# A nanobody against a response regulator receiver domain, mutant by mutant

The target was a response regulator receiver domain-containing protein.

Target sequence: MMSTEEKDVVFVLDDDEAVRESLKFSLELEGYAVRTCAEGHELLKHPDLARARCLILDYRMPRMDGFEVLDCLVAQRVGVPVILITSNASDALRRRAERVGVHQVLEKPLSDGALMENIQSLLSS

Starting nanobody, numbered sequentially along the chain: QLQLVESGGGLVQAGGSMRLSCAASRNIATYGVGWHRQAPGKQRELVAKILRDITGYADSVKGRFTISRDNTKNTVYLQMNSLKVEDTAVYYCAAFEFSGLLSYWGQGTQVTVSS

Structure prediction before any mutation:
Amino acid sequence: MMSTEEKDVVFVLDDDEAVRESLKFSLELEGYAVRTCAEGHELLKHPDLARARCLILDYRMPRMDGFEVLDCLVAQRVGVPVILITSNASDALRRRAERVGVHQVLEKPLSDGALMENIQSLLSS
Amino acid sequence: QLQLVESGGGLVQAGGSMRLSCAASRNIATYGVGWHRQAPGKQRELVAKILRDITGYADSVKGRFTISRDNTKNTVYLQMNSLKVEDTAVYYCAAFEFSGLLSYWGQGTQVTVSS
Repeated sequence: MMSTEEKDVVFVLDDDEAVRESLKFSLELEGYAVRTCAEGHELLKHPDLARARCLILDYRMPRMDGFEVLDCLVAQRVGVPVILITSNASDALRRRAERVGVHQVLEKPLSDGALMENIQSLLSS
Repeated sequence: QLQLVESGGGLVQAGGSMRLSCAASRNIATYGVGWHRQAPGKQRELVAKILRDITGYADSVKGRFTISRDNTKNTVYLQMNSLKVEDTAVYYCAAFEFSGLLSYWGQGTQVTVSS
């Protein structure tokens, strides 16, 4: 009997169902175990968060922006590596992300394969 | 902007078949496309998805529903067979553009399955 290979857990936080399900589908095809959350509160309570190898987070969300989520993660001492995605990666935003410990900032539109390459790089480092 | 228009819904008897169409206003060959449904009083749920040539289905519809696409017509289909009363819902087509992480939703089409 072949043993089941344990997959790296990746979280996706986005308020849009089509975004969450499409990213989940794409990431699962790459071999990740994916958890999706519609809002920051759901993420912060998630039982698998402590096992997460990566969190993919959009900067702007309706009820809680990405930095509000990051501040809560720091307050709870959750050390999950974060990739922050934004439509406008200004110098000010990049400096703020650096101060709170964001591992990478990706600016939209993303080139083909860029998200997967950044996840792989993050997990290999 | 990308526009999506669903069609093909209506009334059907249990055990019957129906095909839904999702026509896109431009090429969506590189987009992830899904069919979602929302029954009265319930949360919307994904029932079928397609990315490139790879498909996936919710357990409740596996073996009965088939998603496909025709890129020459910019159209995605949902073939629904062996319909059950619990399949009654508004069905939505959604497309996801990976480069912009943007979603686009249709207005929905009603499917009603009578016993």

Nothing here was measured in a lab: all structures and binding effects are computational predictions.

## CDR3, CDR2 and the target surface

The first mutant changed F to N at position 98, in the binder's CDR3 loop, where the phenylalanine rested against target S22 and S26. Under this mutation, predicted affinity fell steeply, and the binder could no longer be placed reliably on the target. A small, polar amide probably could not replace the broad surface that the ring laid against the helix. The starting design remained the running best.

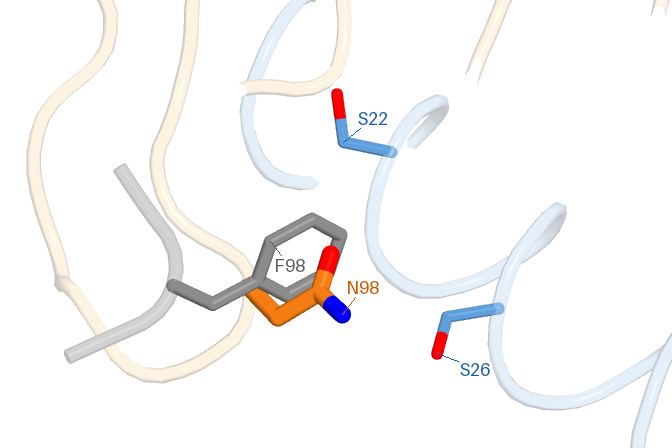
F to N at position 98, overlaid on the earlier design's pose, with the old side chain in gray, the new one in orange and target S22 and S26 in blue. In every panel, a dashed line is a polar contact in that particular model; a bond that most other predictions lack is treated as absent in the text.

Next came S to A at position 99, whose backbone formed a hydrogen bond with the backbone of target L110. Set against the running best, this variant was predicted to be a far weaker binder. It had no dependable binding pose. Alanine can make the same backbone bond, so that contact does not explain the loss; perhaps the serine hydroxyl helped shape the loop.

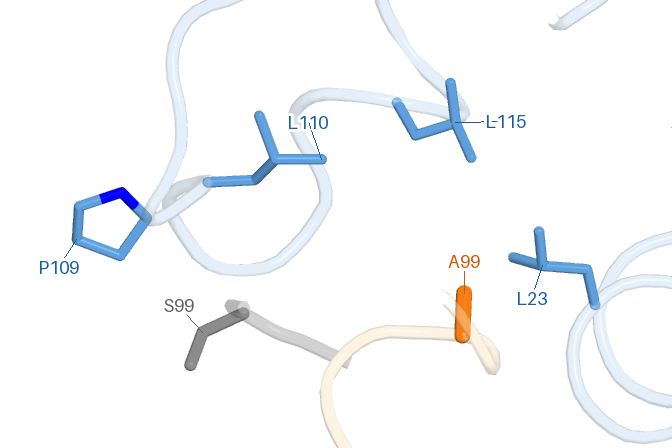
S to A at position 99, overlaid on the earlier design's pose, with target L23, P109, L110 and L115.

A double mutant combined R to Y at position 52 with S to Y at position 99. Binder R52, in CDR2, had no consistent target contact, while S99 made the backbone bond to target L110. The model said the pair greatly weakened the interface, and it left the binder's placement uncertain. Losing serine again was a plausible cause, although the two effects could not be separated.

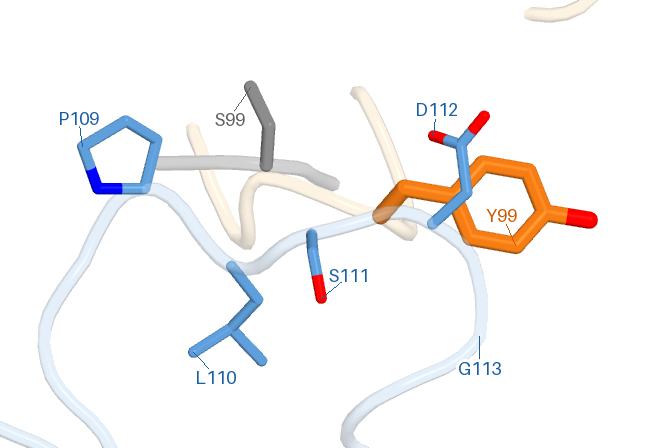
S to Y at position 99, beside target residues P109 through G113.

Two glycines were then replaced together: G to I at position 56 and G to A at position 100. They had only grazed target F25 and K108, respectively. When the pair was modeled, the complex was strongly destabilized, and no convincing pose emerged. Glycine permits backbone shapes that other residues resist, which may have mattered at either site.

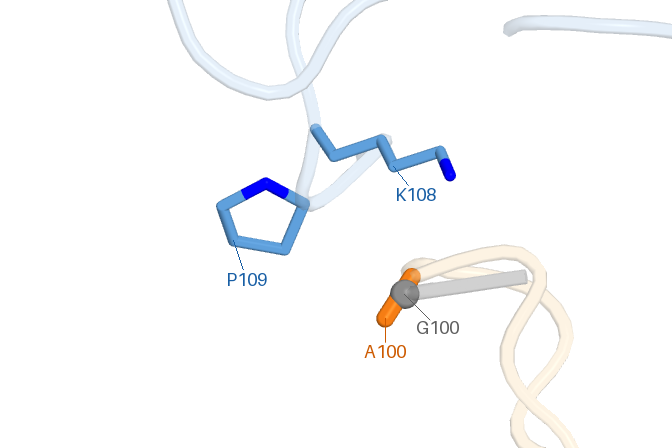
G to A at position 100, with target K108 and P109.

The next mutant carried only G to L at position 56, the CDR2 site that brushed target F25. With this mutation, predicted affinity dropped sharply, and the binder had no reliable placement. Such a faint contact hardly accounts for the result. The binder may have needed glycine's flexibility or small size here, which would also fit the double mutant containing isoleucine.

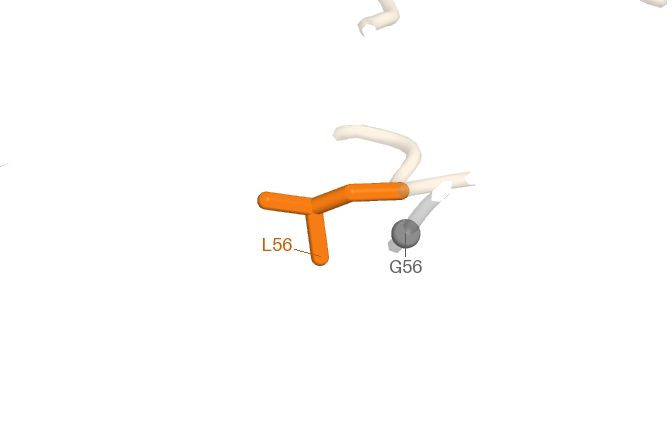
G to L at position 56, with no target residue near enough to be drawn.

## The surface around target L23 and L110

F to D at position 96 was paired with S to A at position 99. Binder F96 lay against target V19, S22 and L23, and binder S99 bonded to the backbone of target L110. Compared with the running best, still the starting design, this variant was a much weaker predicted binder. No trustworthy pose was found. Aspartate seemed a poor match for a largely hydrophobic patch, but the alanine had already caused a large loss alone.

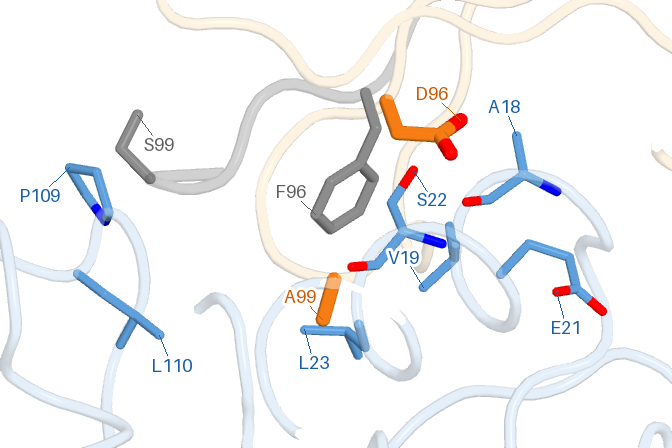
F to D at position 96 and S to A at position 99, overlaid on the earlier design's pose, with target residues including V19, S22, L23 and L110.

Another mutant joined D to G at position 53 with L to M at position 101. Binder D53 had no lasting contact with the target, whereas L101 sat against target I85, K108 and L110. According to the model, these mutations greatly strengthened the interface, and both entered the running best. Binder G53 made no steady contact either, but M101 kept leucine's partners and also reached target L23. Methionine's longer, more flexible chain was a possible reason, though this mutant alone could not assign the credit.

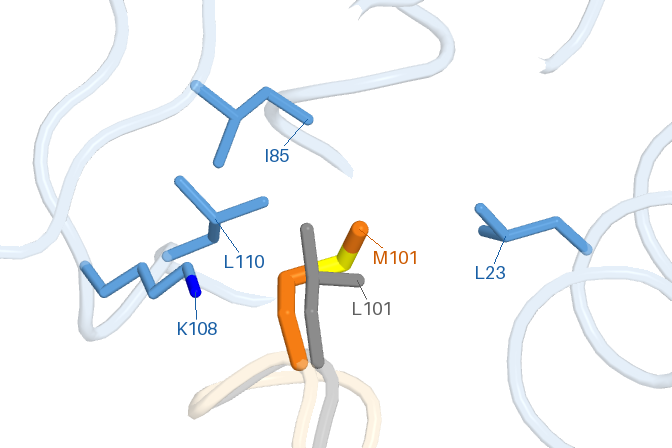
L to M at position 101, among target L23, I85, K108 and L110.

M to L at position 101 then restored leucine while keeping binder G53. The methionine had touched target L23, I85, K108 and L110. When this reversal was modeled, the complex was severely destabilized and lacked a well-defined pose. The glycine was therefore not enough for the predicted gain, and M101 stayed. Both side chains are hydrophobic, so the difference probably lay in shape, with the unbranched one reaching farther across the patch.

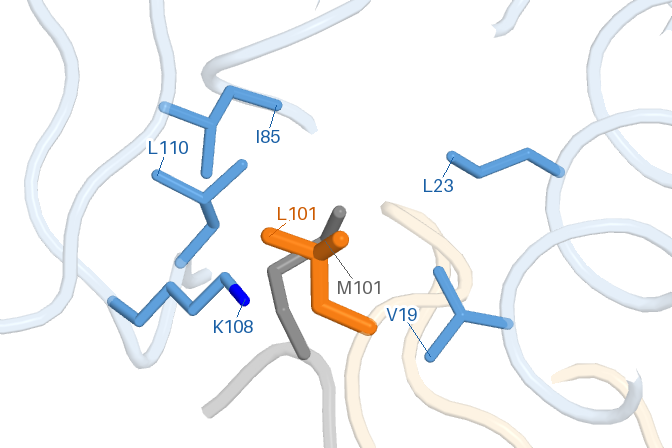
M to L at position 101, with target V19, L23, I85, K108 and L110.

S to F at position 99 revisited the residue that bonded to the backbone of target L110. Under this mutation, computed affinity moved far downward, and the binder's position became uncertain. With both small alanine and bulky phenylalanine faring badly, crowding alone was an unlikely explanation. A role for serine in supporting the loop's shape would fit both.

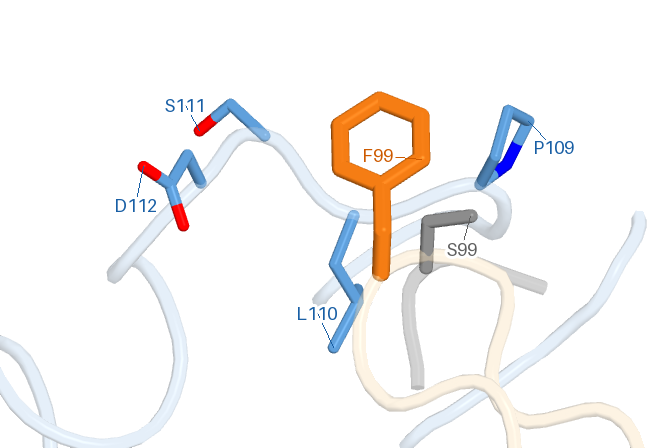
S to F at position 99, near target P109, L110, S111 and D112.

## Along the target from D16 to L29

In CDR1, G to V at position 32 replaced a residue that only skimmed target S22. This variant was predicted to bind more strongly than the running best, and it took over that role. V32 packed against target S22, probably filling space that glycine had left open. The gain came even though binder L51 lost contact with target S26 and binder F98 lost contact with target S22.

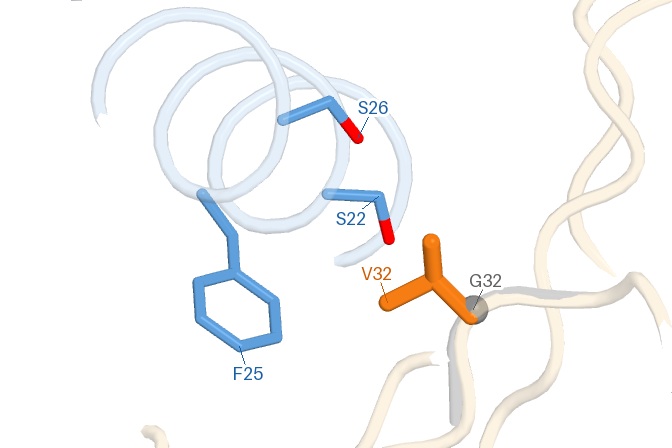
G to V at position 32, with target S22, F25 and S26.

Back in CDR3, S to F at position 103 changed a residue that was hydrogen-bonded to target D16. The model indicated a much weaker interface. F103 lay against target A18 and V19, and binder V32 and L51 gained contacts farther along the helix. However, the bond to target D16 disappeared, as did those from binder H36 and the L46 backbone to target E17. Extra packing apparently could not repay the loss of polar partners for these acidic residues.

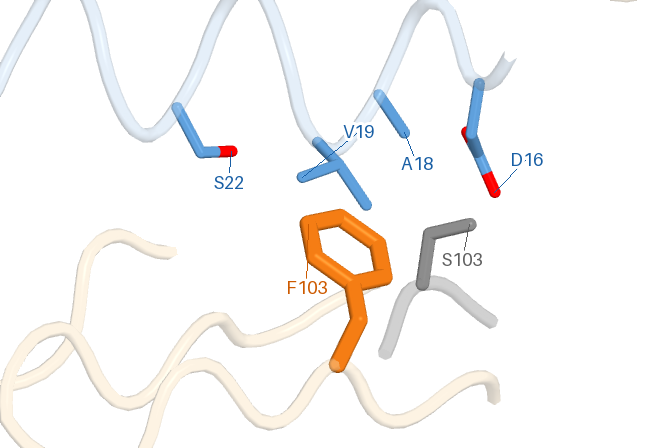
S to F at position 103, with target D16, A18, V19 and S22.

I to V at position 54 shortened a CDR2 side chain that rested on target F25 and L29. When it was modeled, the complex was essentially unaffected. V54 touched the same residues, suggesting that a slightly smaller branched side chain could cover this hydrophobic spot about as well. The running best kept I54.

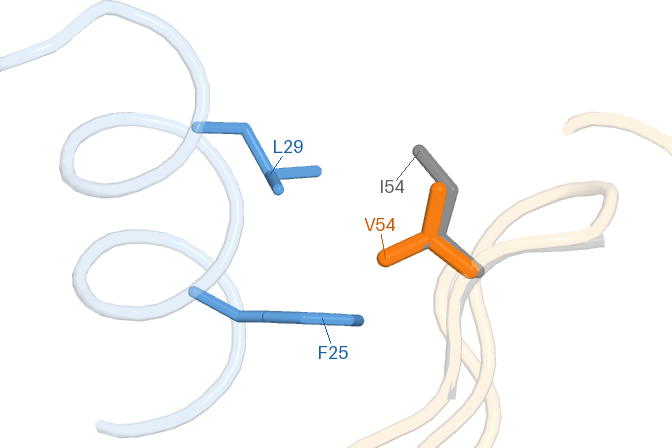
I to V at position 54, beside target F25 and L29.

F to L at position 96 came together with G to D at position 100. The phenylalanine had covered target V19, S22 and L23, and the glycine had lightly touched target K108. With both mutations, predicted affinity fell a long way. L96 no longer reached target L23, and D100 only brushed target K108 and P109, forming no salt bridge. Framework hydrogen bonds to target D16 and E17 were also lost. Reduced packing, a strained loop or both could have been responsible.

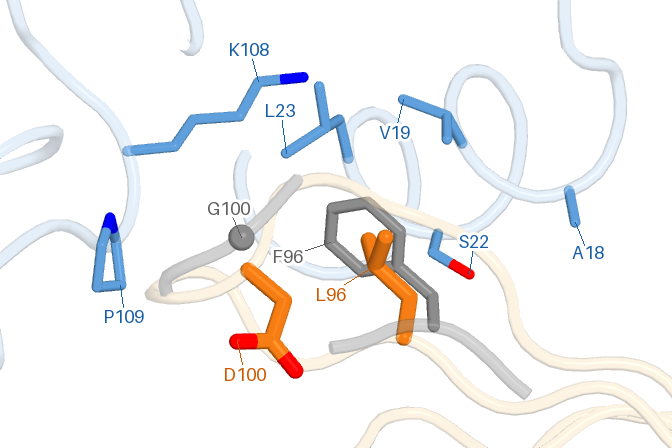
F to L at position 96 and G to D at position 100, with target residues including V19, S22, L23, K108 and P109.

The following mutant made the change I to W at position 54, where isoleucine met target F25 and L29. Set against the running best, it was a weaker binder in the prediction. W54 retained target L29 but lost F25. Since valine had been tolerated, the site seemed to suit a compact hydrophobic side chain better than a broad, rigid ring.

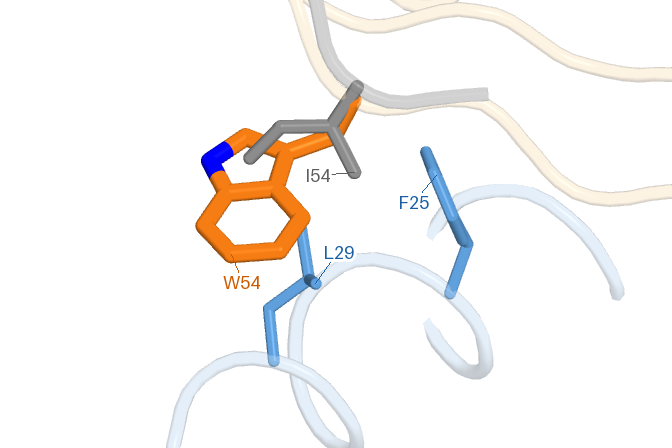
I to W at position 54, beside target F25 and L29.

V to F at position 32 was combined with S to Q at position 103. The valine had packed against target S22, and the serine had bonded to target D16. The model said this combination substantially weakened the interface. F32 added contact with target F25, and binder K49 gained a salt bridge to target E21. But Q103 merely grazed target A18, V19 and S22 without bonding to D16, and binder H36 and L46 lost their bonds to target E17. This echoed phenylalanine at position 103 and suggested that the site needed a small polar residue, though F32 may have contributed.

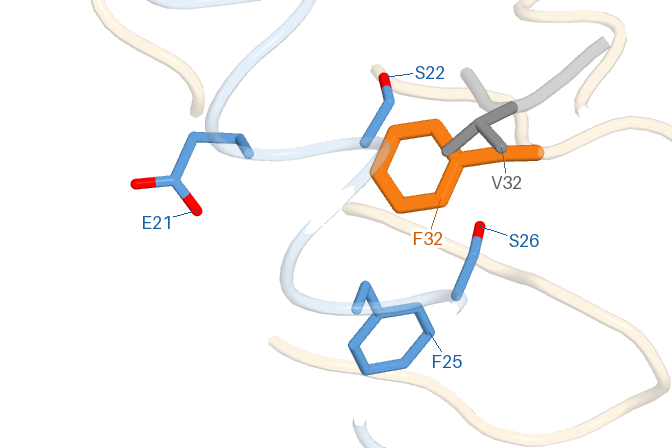
V to F at position 32, with target E21, S22, F25 and S26.

## CDR3 and the base of CDR2

F to M at position 98 was made alongside S to D at position 99. In the running best, F98 lay against target L23 and S26, and S99 held its backbone bond to target L110. Once these mutations were modeled, the complex was markedly destabilized. M98 touched target L23, L115 and M116 but left S26. D99 kept the backbone bond, packed against target S111 and D112, and bonded to the backbone of target G113. Repulsion between binder D99 and target D112 may have outweighed the new contacts, although losing the ring or the serine could also explain the result.

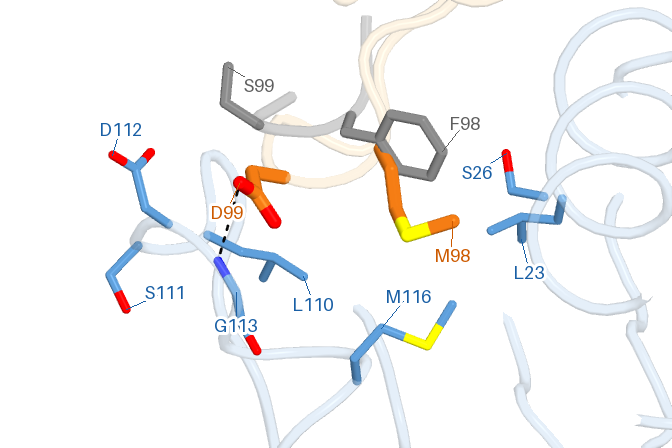
F to M at position 98 and S to D at position 99, with target residues including L23, S26, L110, D112 and M116.

K to P at position 49 altered a CDR2 residue that leaned on target F25. Under this mutation, predicted affinity moved upward, and proline joined the running best. P49 still packed against target F25, while binder I54 lost that contact and binder E45 gained a backbone hydrogen bond to target E17. Proline's compact, uncharged ring may have suited its aromatic neighbor, or its rigidity may have settled the nearby framework against the target.

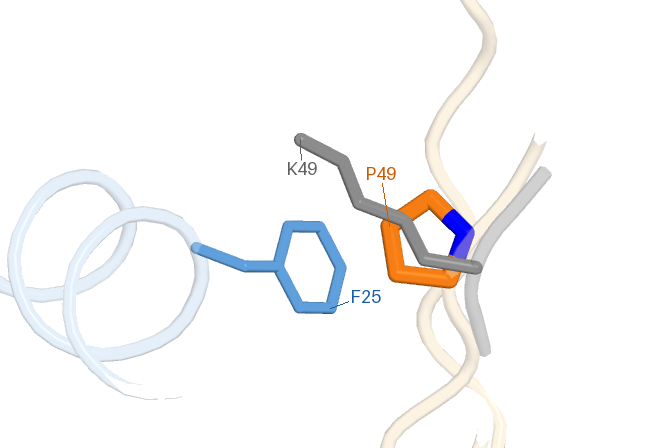
K to P at position 49, next to target F25.

F to D at position 96 was then made alone, replacing the ring that spanned target V19, S22 and L23. Relative to the running best, this variant was predicted to bind far more weakly, and it was not kept. D96 found no stable contact, and the binder shifted. New contacts appeared, including a hydrogen bond from binder Y31 to target D112, but binder V32 left target S22 and binder H36 left target E17. A short, charged side chain probably could not hold this largely nonpolar stretch of helix.

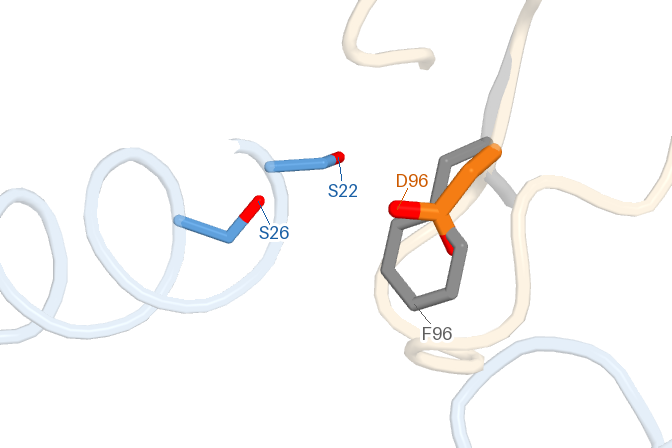
F to D at position 96, with the earlier binder overlaid on the new pose and target S22 and S26 drawn.

## The interface as a whole

The best design overall carried G to V at position 32, K to P at position 49, D to G at position 53 and L to M at position 101. It had a confidently modeled interface and was predicted to bind far better than the starting nanobody.

Final sequence: QLQLVESGGGLVQAGGSMRLSCAASRNIATYVVGWHRQAPGKQRELVAPILRGITGYADSVKGRFTISRDNTKNTVYLQMNSLKVEDTAVYYCAAFEFSGMLSYWGQGTQVTVSS

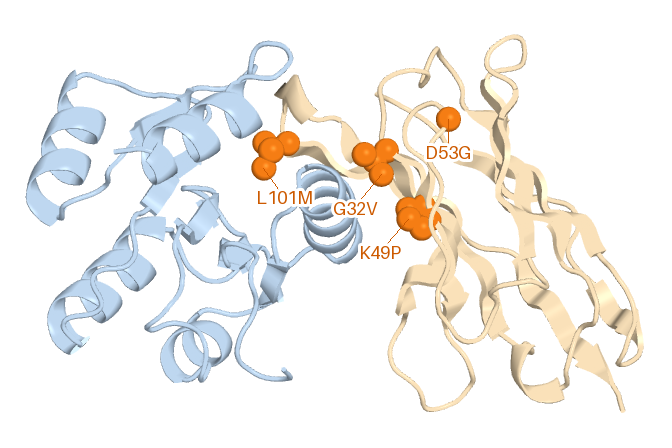
The whole final complex, with the target in pale blue, the binder in pale orange and the side chains that differ from the start as orange spheres.

The predictions favored hydrophobic coverage around target L23, supplied by binder F96, F98 and M101. Aromatic rings suited positions 96 and 98, while position 101 did best with methionine, which reached from target L23 to I85, K108 and L110. Along the helix, compact nonpolar side chains were preferred: valine at position 32 against target S22, proline at 49 against target F25, and isoleucine or valine at 54 against target L29. Binder G53 was carried along without a demonstrated benefit of its own.

The favored polar contacts lay on either side of this packing. Binder S99 and G100 made backbone hydrogen bonds to target L110 and K108, respectively. Binder S103 and W105 bonded to target D16, while target E17 was held by binder H36, the E45 backbone and a salt bridge from R44.

The predictions argued against short polar or charged replacements for binder F96 and F98, large side chains at positions 54, 56 and 103, and every tested replacement for S99. Keeping G100 also looked prudent, although it was never changed alone. Above all, they favored side chains that added packing while preserving the hydrogen bonds to target D16 and E17.